# A minibinder against mitochondrial ribosomal protein bS6m

The binder covers a patch of the small ribosomal subunit protein bS6m from Jaculus jaculus, made of a helix, its neighboring strands and a loop near the C-terminus. Nothing here is measured in a laboratory: structures and outcomes alike come from computational prediction.

Target: MPRYELALLLKAMQRPETVAALKRTVEALLDRGAIVRNLESLGERTLPYKISAHSQKHRRAGYFLVDFYAPTTMVDSILDHLSRDTDVVRPTVVKHPLTQEVKECDGIVPVPLQEKLYSTKRSKK

Starting binder: GEEEFSFFGFSPETLKKYFEIALEFIKLLGGDFSPDDLDDLFELLKKMIKNHLKFFGDPDDPDDFDWLQNIFYKNAIRYAKAQ

Predicted structure:
């Protein structure tokens, strides 16, 4: 699965609404078989120009970056879903420049090939 | 005594990454969350783990996440108290 970056612009909202919209976004990724690697909030920012979305013009947006793997065939479905979300000003998906090496470098090692889940162990110290 | 929990065939670092993603939502709420918020975020955490297992591990779907839920709730409450 290739690695992508979603640059997500959410309209300026209160915290609960922002979290709900971001949660919906991540769920949409997961429902399409994505593996989410990282989520980063870059804060609310003034846009360099007003963006029209969902019959409104937006001067400010919350910026979020989502780093994920997904099937190439699902990217259009992800963007289509996000474009219908009225809280989303603009979704942009870009293929990550180092997609192949990340799978092999760290964190996700072929160890899961032997074990699906580990037993619970007690920690005593 | 303390509880020791398995990590779904993950390295501890990998499971920590999924926890950090789910906890980012708690941070975005600023510690102002309902029990329903926690339940929703835990369901999101489970989905992230299940997708990981489907791609990198055995596709068998684990049924028992009770110990993971307990750890997640404790971490969310700890963050809220630090606010």
């Amino acid at each position: 699965m290739p690695r992508y970056e979603l640059a997500l612009l959410l309209k300026a909202m209160q915290r609960p609404e922002t979290v709900a919209a971001l949660k919906r976004t991540v769920e949409a990724l997961l429902d399409r078989g994505a593996i989410v690697r990282n989520l980063e909030s870059l804060g609310e920012r003034t846009l360099p120009y007003k963006i029209s979305a969902h019959s409104q013009k937006h001067r400010r947006a919350g910026y979020f970056l989502v780093d994920f793997y997904a099937p190439t065939t699902m990217v259009d479905s992800i963007l289509d879903h996000l474009s219908r979300d009225t809280d989303v000003v603009r979704p942009t998906v870009v293929k990550h420049p180092l997609t192949q090496e990340v799978k092999e470098c760290d964190g996700i090692v072929p160890v899961p090939l032997q074990e699906k889940l580990y037993s619970t162990k007690r920690s005593k110290k | 005594g303390e509880e020791e929990f398995s990590f779904f065939g993950f390295s501890p670092e990998t499971l920590k990454k999924y926890f950090e993603i789910a906890l980012e939502f708690i941070k975005l709420l600023g510690g102002d969350f309902s029990p329903d918020d926690l339940d929703d975020l835990f369901e999101l955490l489970k989905k992230m783990i299940k997708n990981h297992l489907k791609f990198f591990g055995d596709p068998d779907d684990p049924d028992d996440f009770d110990w993971l839920q307990n750890i997640f709730y404790k971490n969310a409450i700890r963050y809220a108290k630090a606010q």

The binder's first helix lies across the target's Val19, Leu22 and Leu39, and its second along the target's Val26, Leu30 and Ile35. Each variant mutates the binder and is compared with the running best, initially the starting design.

## The helical face and its margins

The first variant changes Leu28 to Gln and Leu44 to Tyr, replacing leucines that rest on the target's Phe64 and Val26, respectively. Predicted binding is greatly reduced, and the complex cannot be modelled with confidence. A polar amide may suit Phe64 poorly, or tyrosine may crowd the target helix; either could be responsible.

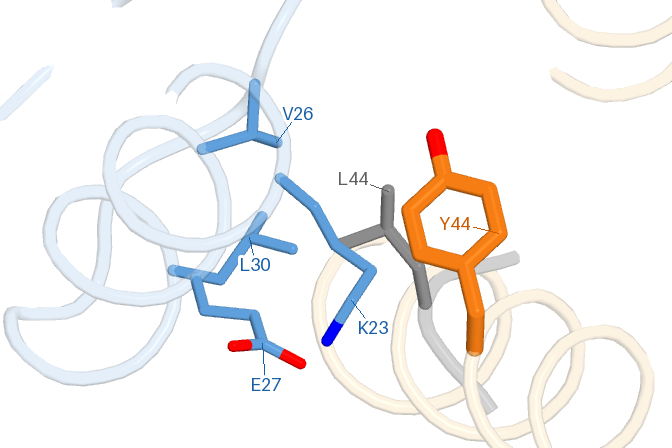
Leu44 to Tyr, overlaid on the earlier pose near Val26 and Leu30, with the old side chain gray, the new one orange and target residues blue. Here and below, any dashes link polar atoms that lie close in one sampled model; the text counts only contacts that most of the models share.

Phe5 to Leu and Ser6 to Leu alter loop residues with no lasting hold on the target. Predicted binding is essentially unchanged. Neither leucine finds a partner, although the binder shifts and its Glu24 leaves the target's Leu39.

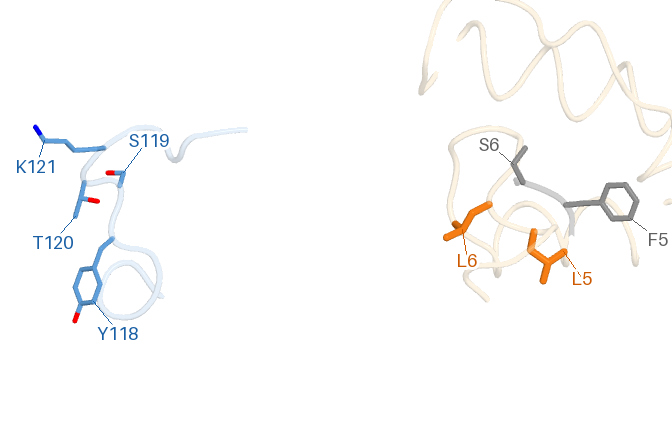
Phe5 to Leu and Ser6 to Leu, with the target's Tyr118 to Lys121.

Glu4, which grazes the target's Ser123, becomes Tyr, while Leu53, which has no stable contact, becomes Met. The pair is predicted to be tolerated. The pose moves, but both new side chains stay off the target, which probably explains the indifference.

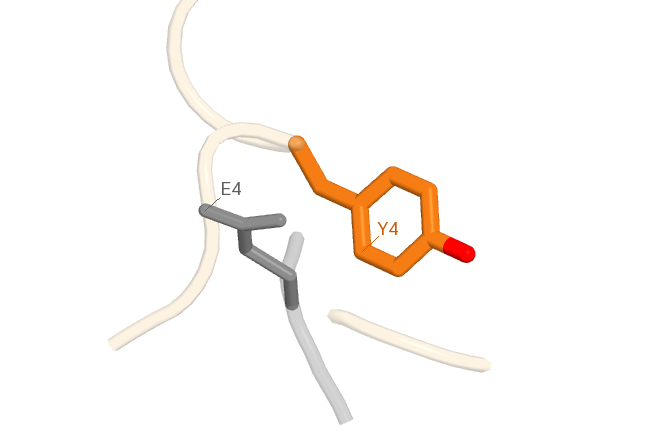
Glu4 to Tyr, with the old binder overlaid on the new pose and no target residue near enough to draw.

Next come Lys17 to Arg and Lys47 to Arg. Lys17 sits near the target's like-charged Arg37; Lys47 lies on the target's Leu30 and forms a salt bridge with its Asp31. The variant ranks better and becomes the running best. Arg47 keeps both interactions, and Arg17 packs against Arg37 and hydrogen-bonds to its backbone. Arginine's flat, donor-rich end may offset the repulsion, but the pose also shifts, and neither mutation can be credited alone.

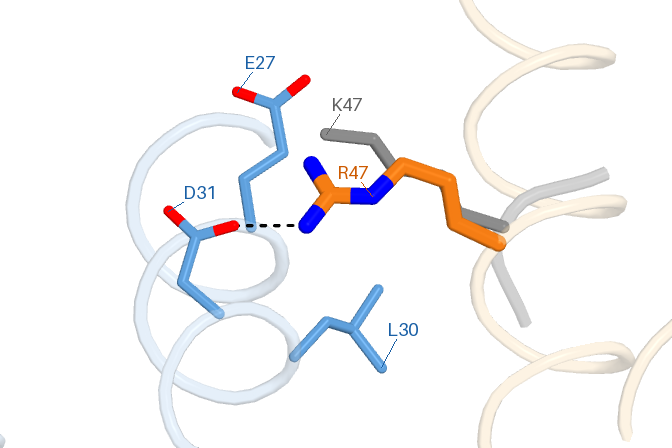
Lys47 to Arg, beside the target's Glu27, Leu30 and Asp31.

## The end of the second helix

Glu3 to Asp and Asp58 to Leu affect loop residues that do not engage the target. Predicted binding is improved, and both are carried forward. Neither new residue makes a steady contact in this model, and the binder's Phe56 slips off the target's Ile35. Removing a charge near the target's Asp106 might help, but the contacts do not explain the gain.

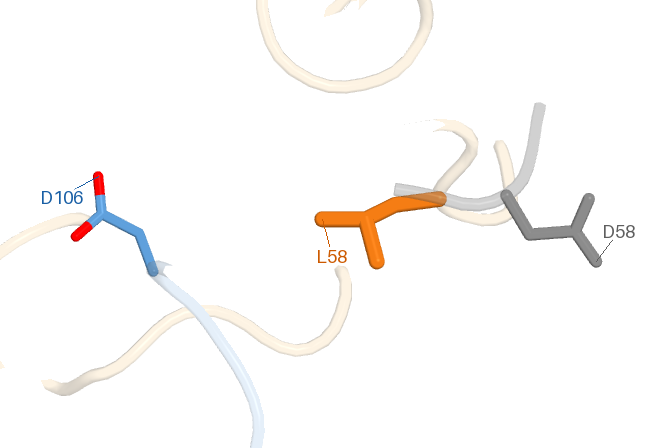
Asp58 to Leu, with the target's Asp106.

Lys16 to Arg, at a position without a target partner, accompanies Phe56 to Ala, whose original ring only brushes the target's Val102, Lys103 and Glu104. The ranking holds level. The pose shifts and neither replacement makes contact, suggesting that the ring contributes little here.

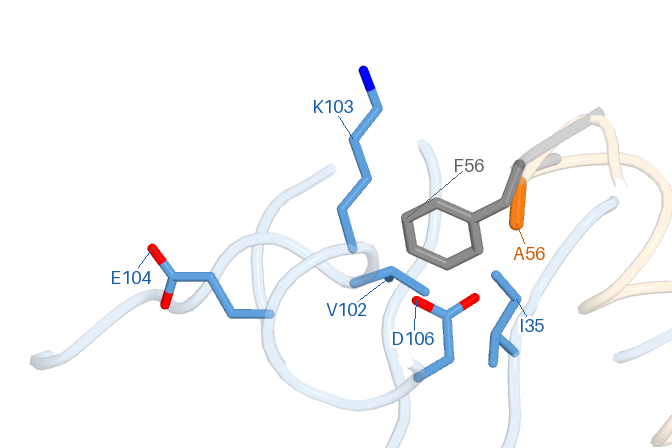
Phe56 to Ala, near the target's Ile35, Val102, Lys103, Glu104 and Asp106.

The next variant combines Leu23 to Met, away from the contacts, with Phe55 to Tyr, where the ring lies on the target's Met1 and Ile35. It is superior by the score and takes over as the running best. Tyr55 keeps both partners and adds the target's Val102. In the shifted pose, the binder's Gly9, His52 and Phe56 gain contacts with the target's Val109, Ile35 and Asp106, respectively. Tyrosine's longer reach is a plausible cause, though Met23, still without a partner, could act indirectly.

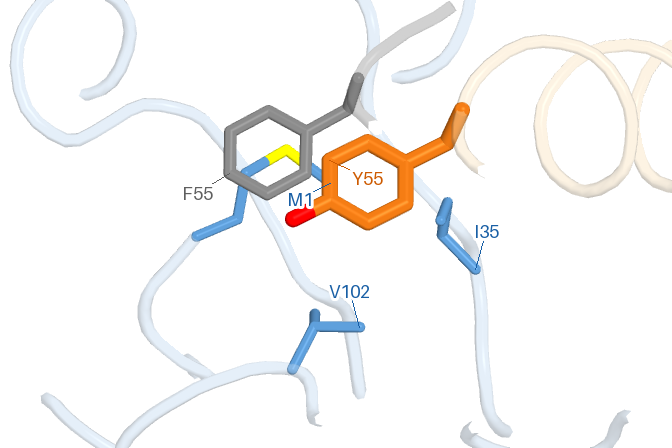
Phe55 to Tyr, among the target's Met1, Ile35 and Val102.

Gly1 to Ser and Asp60 to Ala change two loop residues that lack target contacts. Predicted binding stays about the same. Both remain unengaged; elsewhere, the binder's Ser11 gains a hydrogen bond to the target's Gly107 while Phe56 loses the target's Asp106.

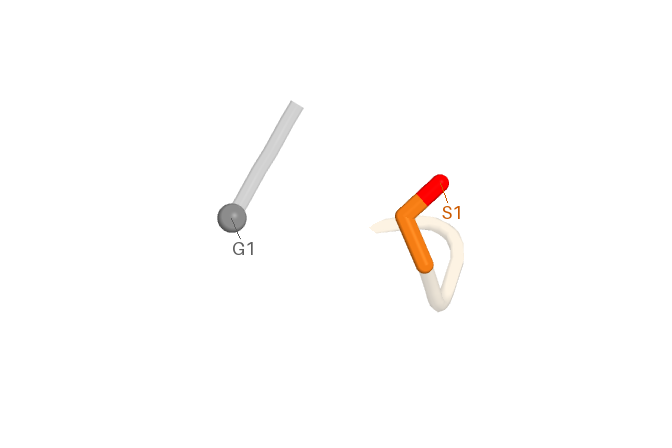
Gly1 to Ser, with the old binder overlaid on the new pose and no target residue within drawing range.

## The first helix and the target's strands

Glu24, which leans on the target's Leu39, becomes Thr, and Ile49, with no regular partner, becomes Leu. The variant is neither superior nor inferior by the score. Thr24 still reaches Leu39, so this contact appears to need only a little carbon surface and no charge.

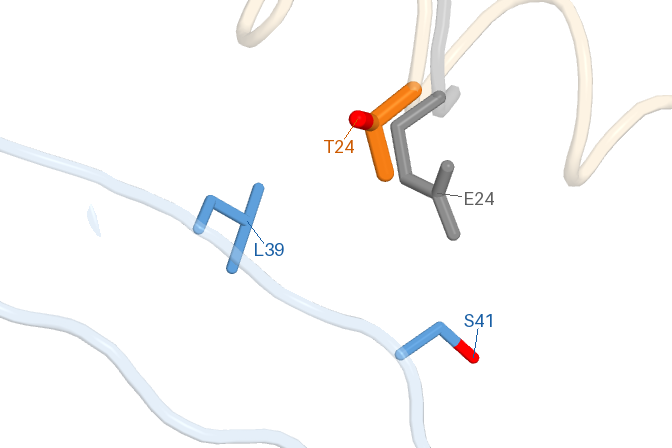
Glu24 to Thr, beside the target's Leu39 and Ser41.

Tyr18 to His replaces a ring that skims the target's Ile35 and Val36, and Phe25 to Leu replaces one seated among its Val19, Leu22, Lys23 and Leu39. Both are predicted to be tolerated together. His18 remains marginal, and Leu25 retains only Val19 and Leu22, which may be enough. The pose shifts, and binder residues 9 to 11 lose contacts with the target's loop.

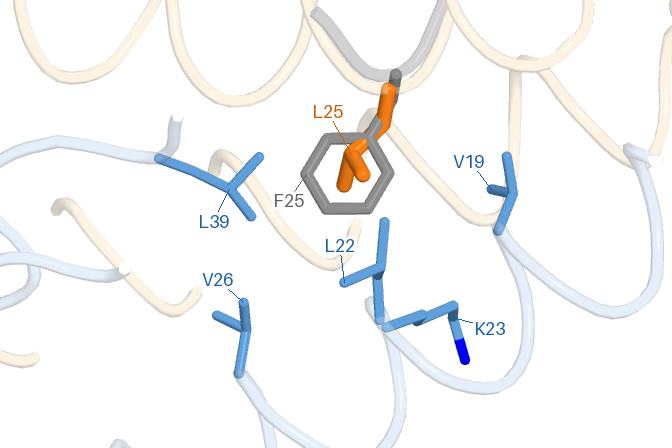
Phe25 to Leu, with the target's Val19, Leu22, Lys23, Val26 and Leu39.

Tyr18 to His is then paired with Ile21 to Val, shortening a side chain that rests on the target's Asn38. Predicted binding is effectively unchanged. His18 again hardly touches, while Val21 keeps Asn38 and adds the target's Val36. A small branched side chain seems sufficient against this strand.

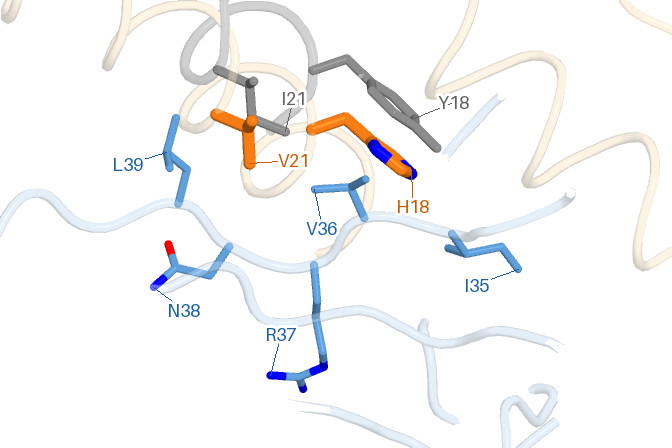
Tyr18 to His and Ile21 to Val, along the target's Ile35 to Leu39.

Ile21 to Val and Phe25 to Leu together shrink the residues facing the target's Asn38 and its Val19, Leu22, Lys23 and Leu39 patch. This variant ranks alongside the running best. After a shift in pose, Val21 touches Asn38 and Leu39, and Leu25 keeps all its predecessor's partners but Lys23. Hydrophobic character may matter more here than exact size.

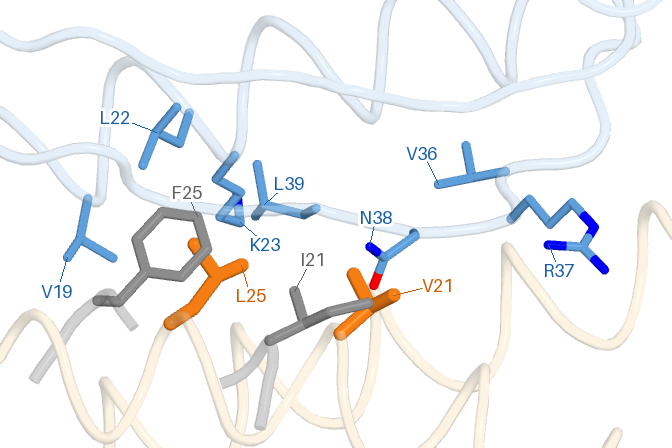
Ile21 to Val and Phe25 to Leu, with the target's Val19, Leu22, Asn38 and Leu39.

Phe25 to Leu, in the same patch, is also tested with Ile71 to Glu, a third-helix position without target contacts. Predicted binding shows no real change. Glu71 stays clear, and Leu25 holds the target's Val19 and Leu22, the two partners it keeps in every pairing.

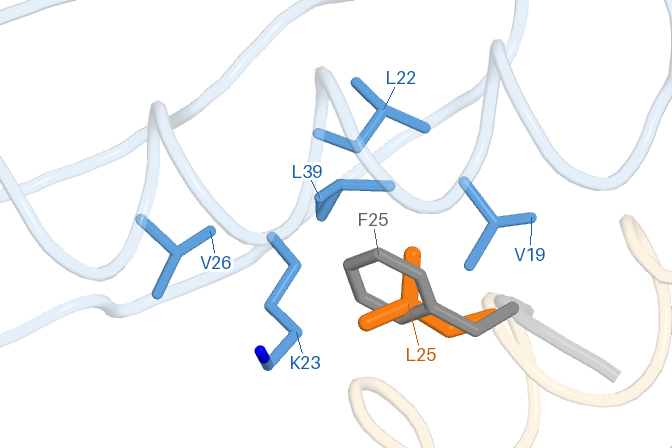
Phe25 to Leu, facing the target's Val19, Leu22, Lys23 and Leu39.

Gly1 to Ser, at the free terminus, joins Tyr18 to His, at the fringe of the target's Ile35 and Val36. The result is a tie with the running best. Ser1 finds no partner and His18 just grazes Val36, consistent with both positions being peripheral.

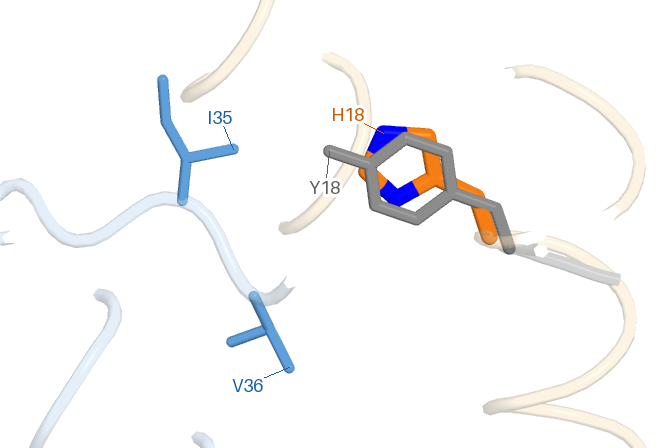
Tyr18 to His, near the target's Ile35 and Val36.

## The second helix and the C-terminal loop

Lys27 to Arg alters a glancing contact with the target's Arg15, while Arg47 to Leu replaces the residue that covers the target's Leu30 and pairs with its Asp31. The combination is predicted to be tolerated. Arg27 remains marginal; Leu47 keeps Leu30 but cannot form the salt bridge. That ion pair may be worth little, perhaps because water competes for it.

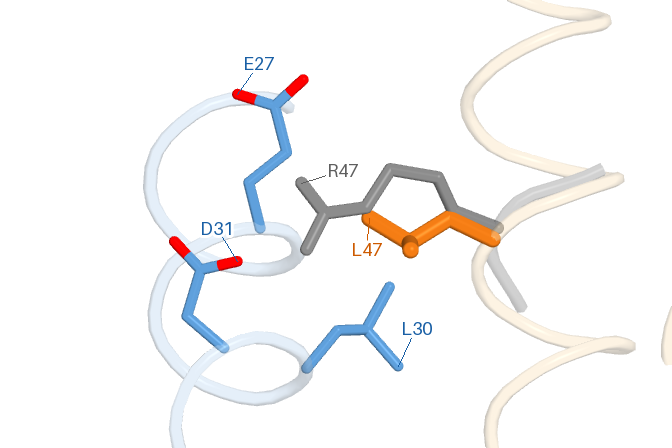
Arg47 to Leu, by the target's Glu27, Leu30 and Asp31.

Phe5 to Asp, outside the contacts, comes with Arg47 to Glu, reversing the charge that faces the target's Asp31 beside Leu30. Predicted binding is again about the same. Asp5 stays unengaged, and in the shifted pose Glu47 scarcely meets Leu30. Neither the salt bridge nor close packing appears essential at position 47.

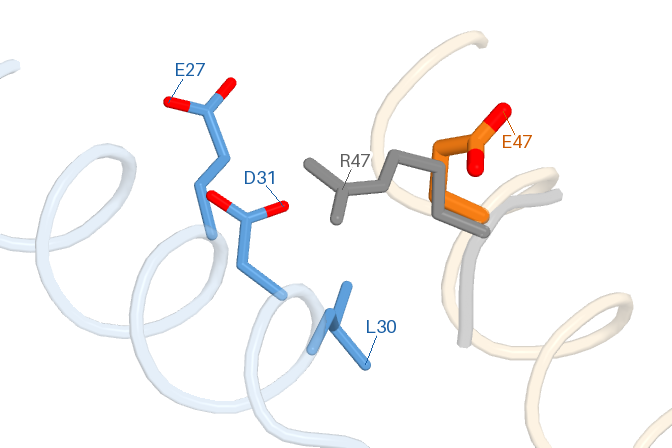
Arg47 to Glu, with the target's Glu27, Leu30 and Asp31.

Phe7, which has no steady partner, becomes Leu, and Phe56 becomes Asn. In the running best, Phe56 spreads over the target's Val102, Glu104, Cys105, Asp106 and Ile108. The variant ranks no better and no worse. Leu7 remains free, Asn56 touches only Cys105, and binder backbone bonds to the target's Gly107 and Val109 disappear. Contacts with this possibly flexible loop seem to be dispensable.

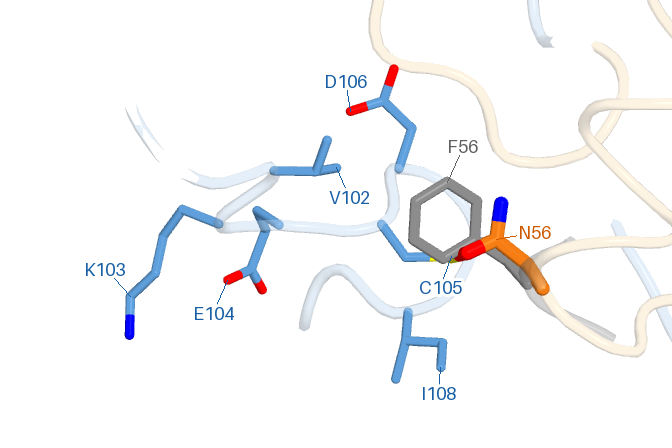
Phe56 to Asn, against the target's Val102 to Asp106 and Ile108.

Leu44 to Phe enlarges a residue lying on the target's Lys23 and Val26, and Asp61 to Phe alters an unengaged loop position. Predicted binding is reduced. Phe44 adds the target's Glu27 and Leu30, Phe61 meets its Ile108, and the pose shifts, rearranging backbone bonds to the target's loop. More contact need not mean a better fit: as with tyrosine, a ring at position 44 may be too bulky, although Phe61 could also be at fault.

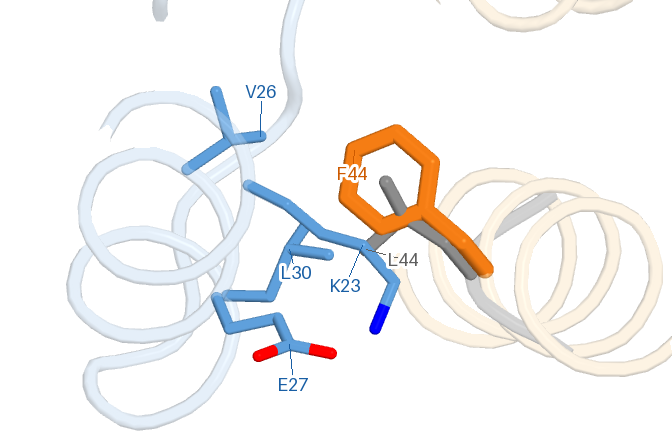
Leu44 to Phe, with the old binder overlaid on the new pose, beside the target's Lys23, Val26, Glu27 and Leu30.

## What the target asks of a binder

The best design overall carries Glu3 to Asp, Lys17 to Arg, Leu23 to Met, Lys47 to Arg, Asp58 to Leu and Phe55 to Tyr. It ranks far better than the start, with a confidently predicted interface in which Leu58 reaches the target's Ile108.

Final binder: GEDEFSFFGFSPETLKRYFEIAMEFIKLLGGDFSPDDLDDLFELLKRMIKNHLKYFGLPDDPDDFDWLQNIFYKNAIRYAKAQ

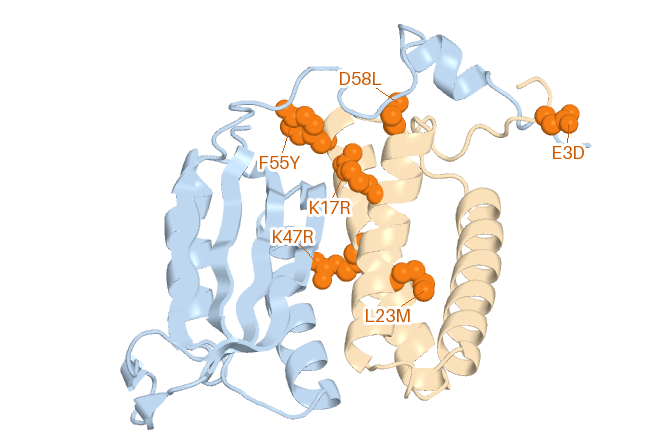
The final complex, with the target pale blue, the binder pale orange and side chains that differ from the start as orange spheres.

The predictions favor hydrophobic side chains of moderate size across the target's helix and strands: Phe or Leu at binder position 25 against Val19 and Leu22, Ile or Val at 21 against Asn38, and Leu at 28 and 44 against Phe64 and Val26. The binder's Met48 and Asn51, never varied, cover the target's Leu30, with Asn51 also bonding to its backbone. Arg17 beside the target's Arg37, Tyr55 on its Met1, Ile35 and Val102, and Leu58 near its loop are favored too, though each arrives with a second mutation.

Binder positions 18, 24, 47 and 56 accept substitutions with little predicted effect. The changes to avoid, on the evidence of paired mutations only, are an aromatic ring at position 44 and its companions, Gln at 28 and Phe at 61.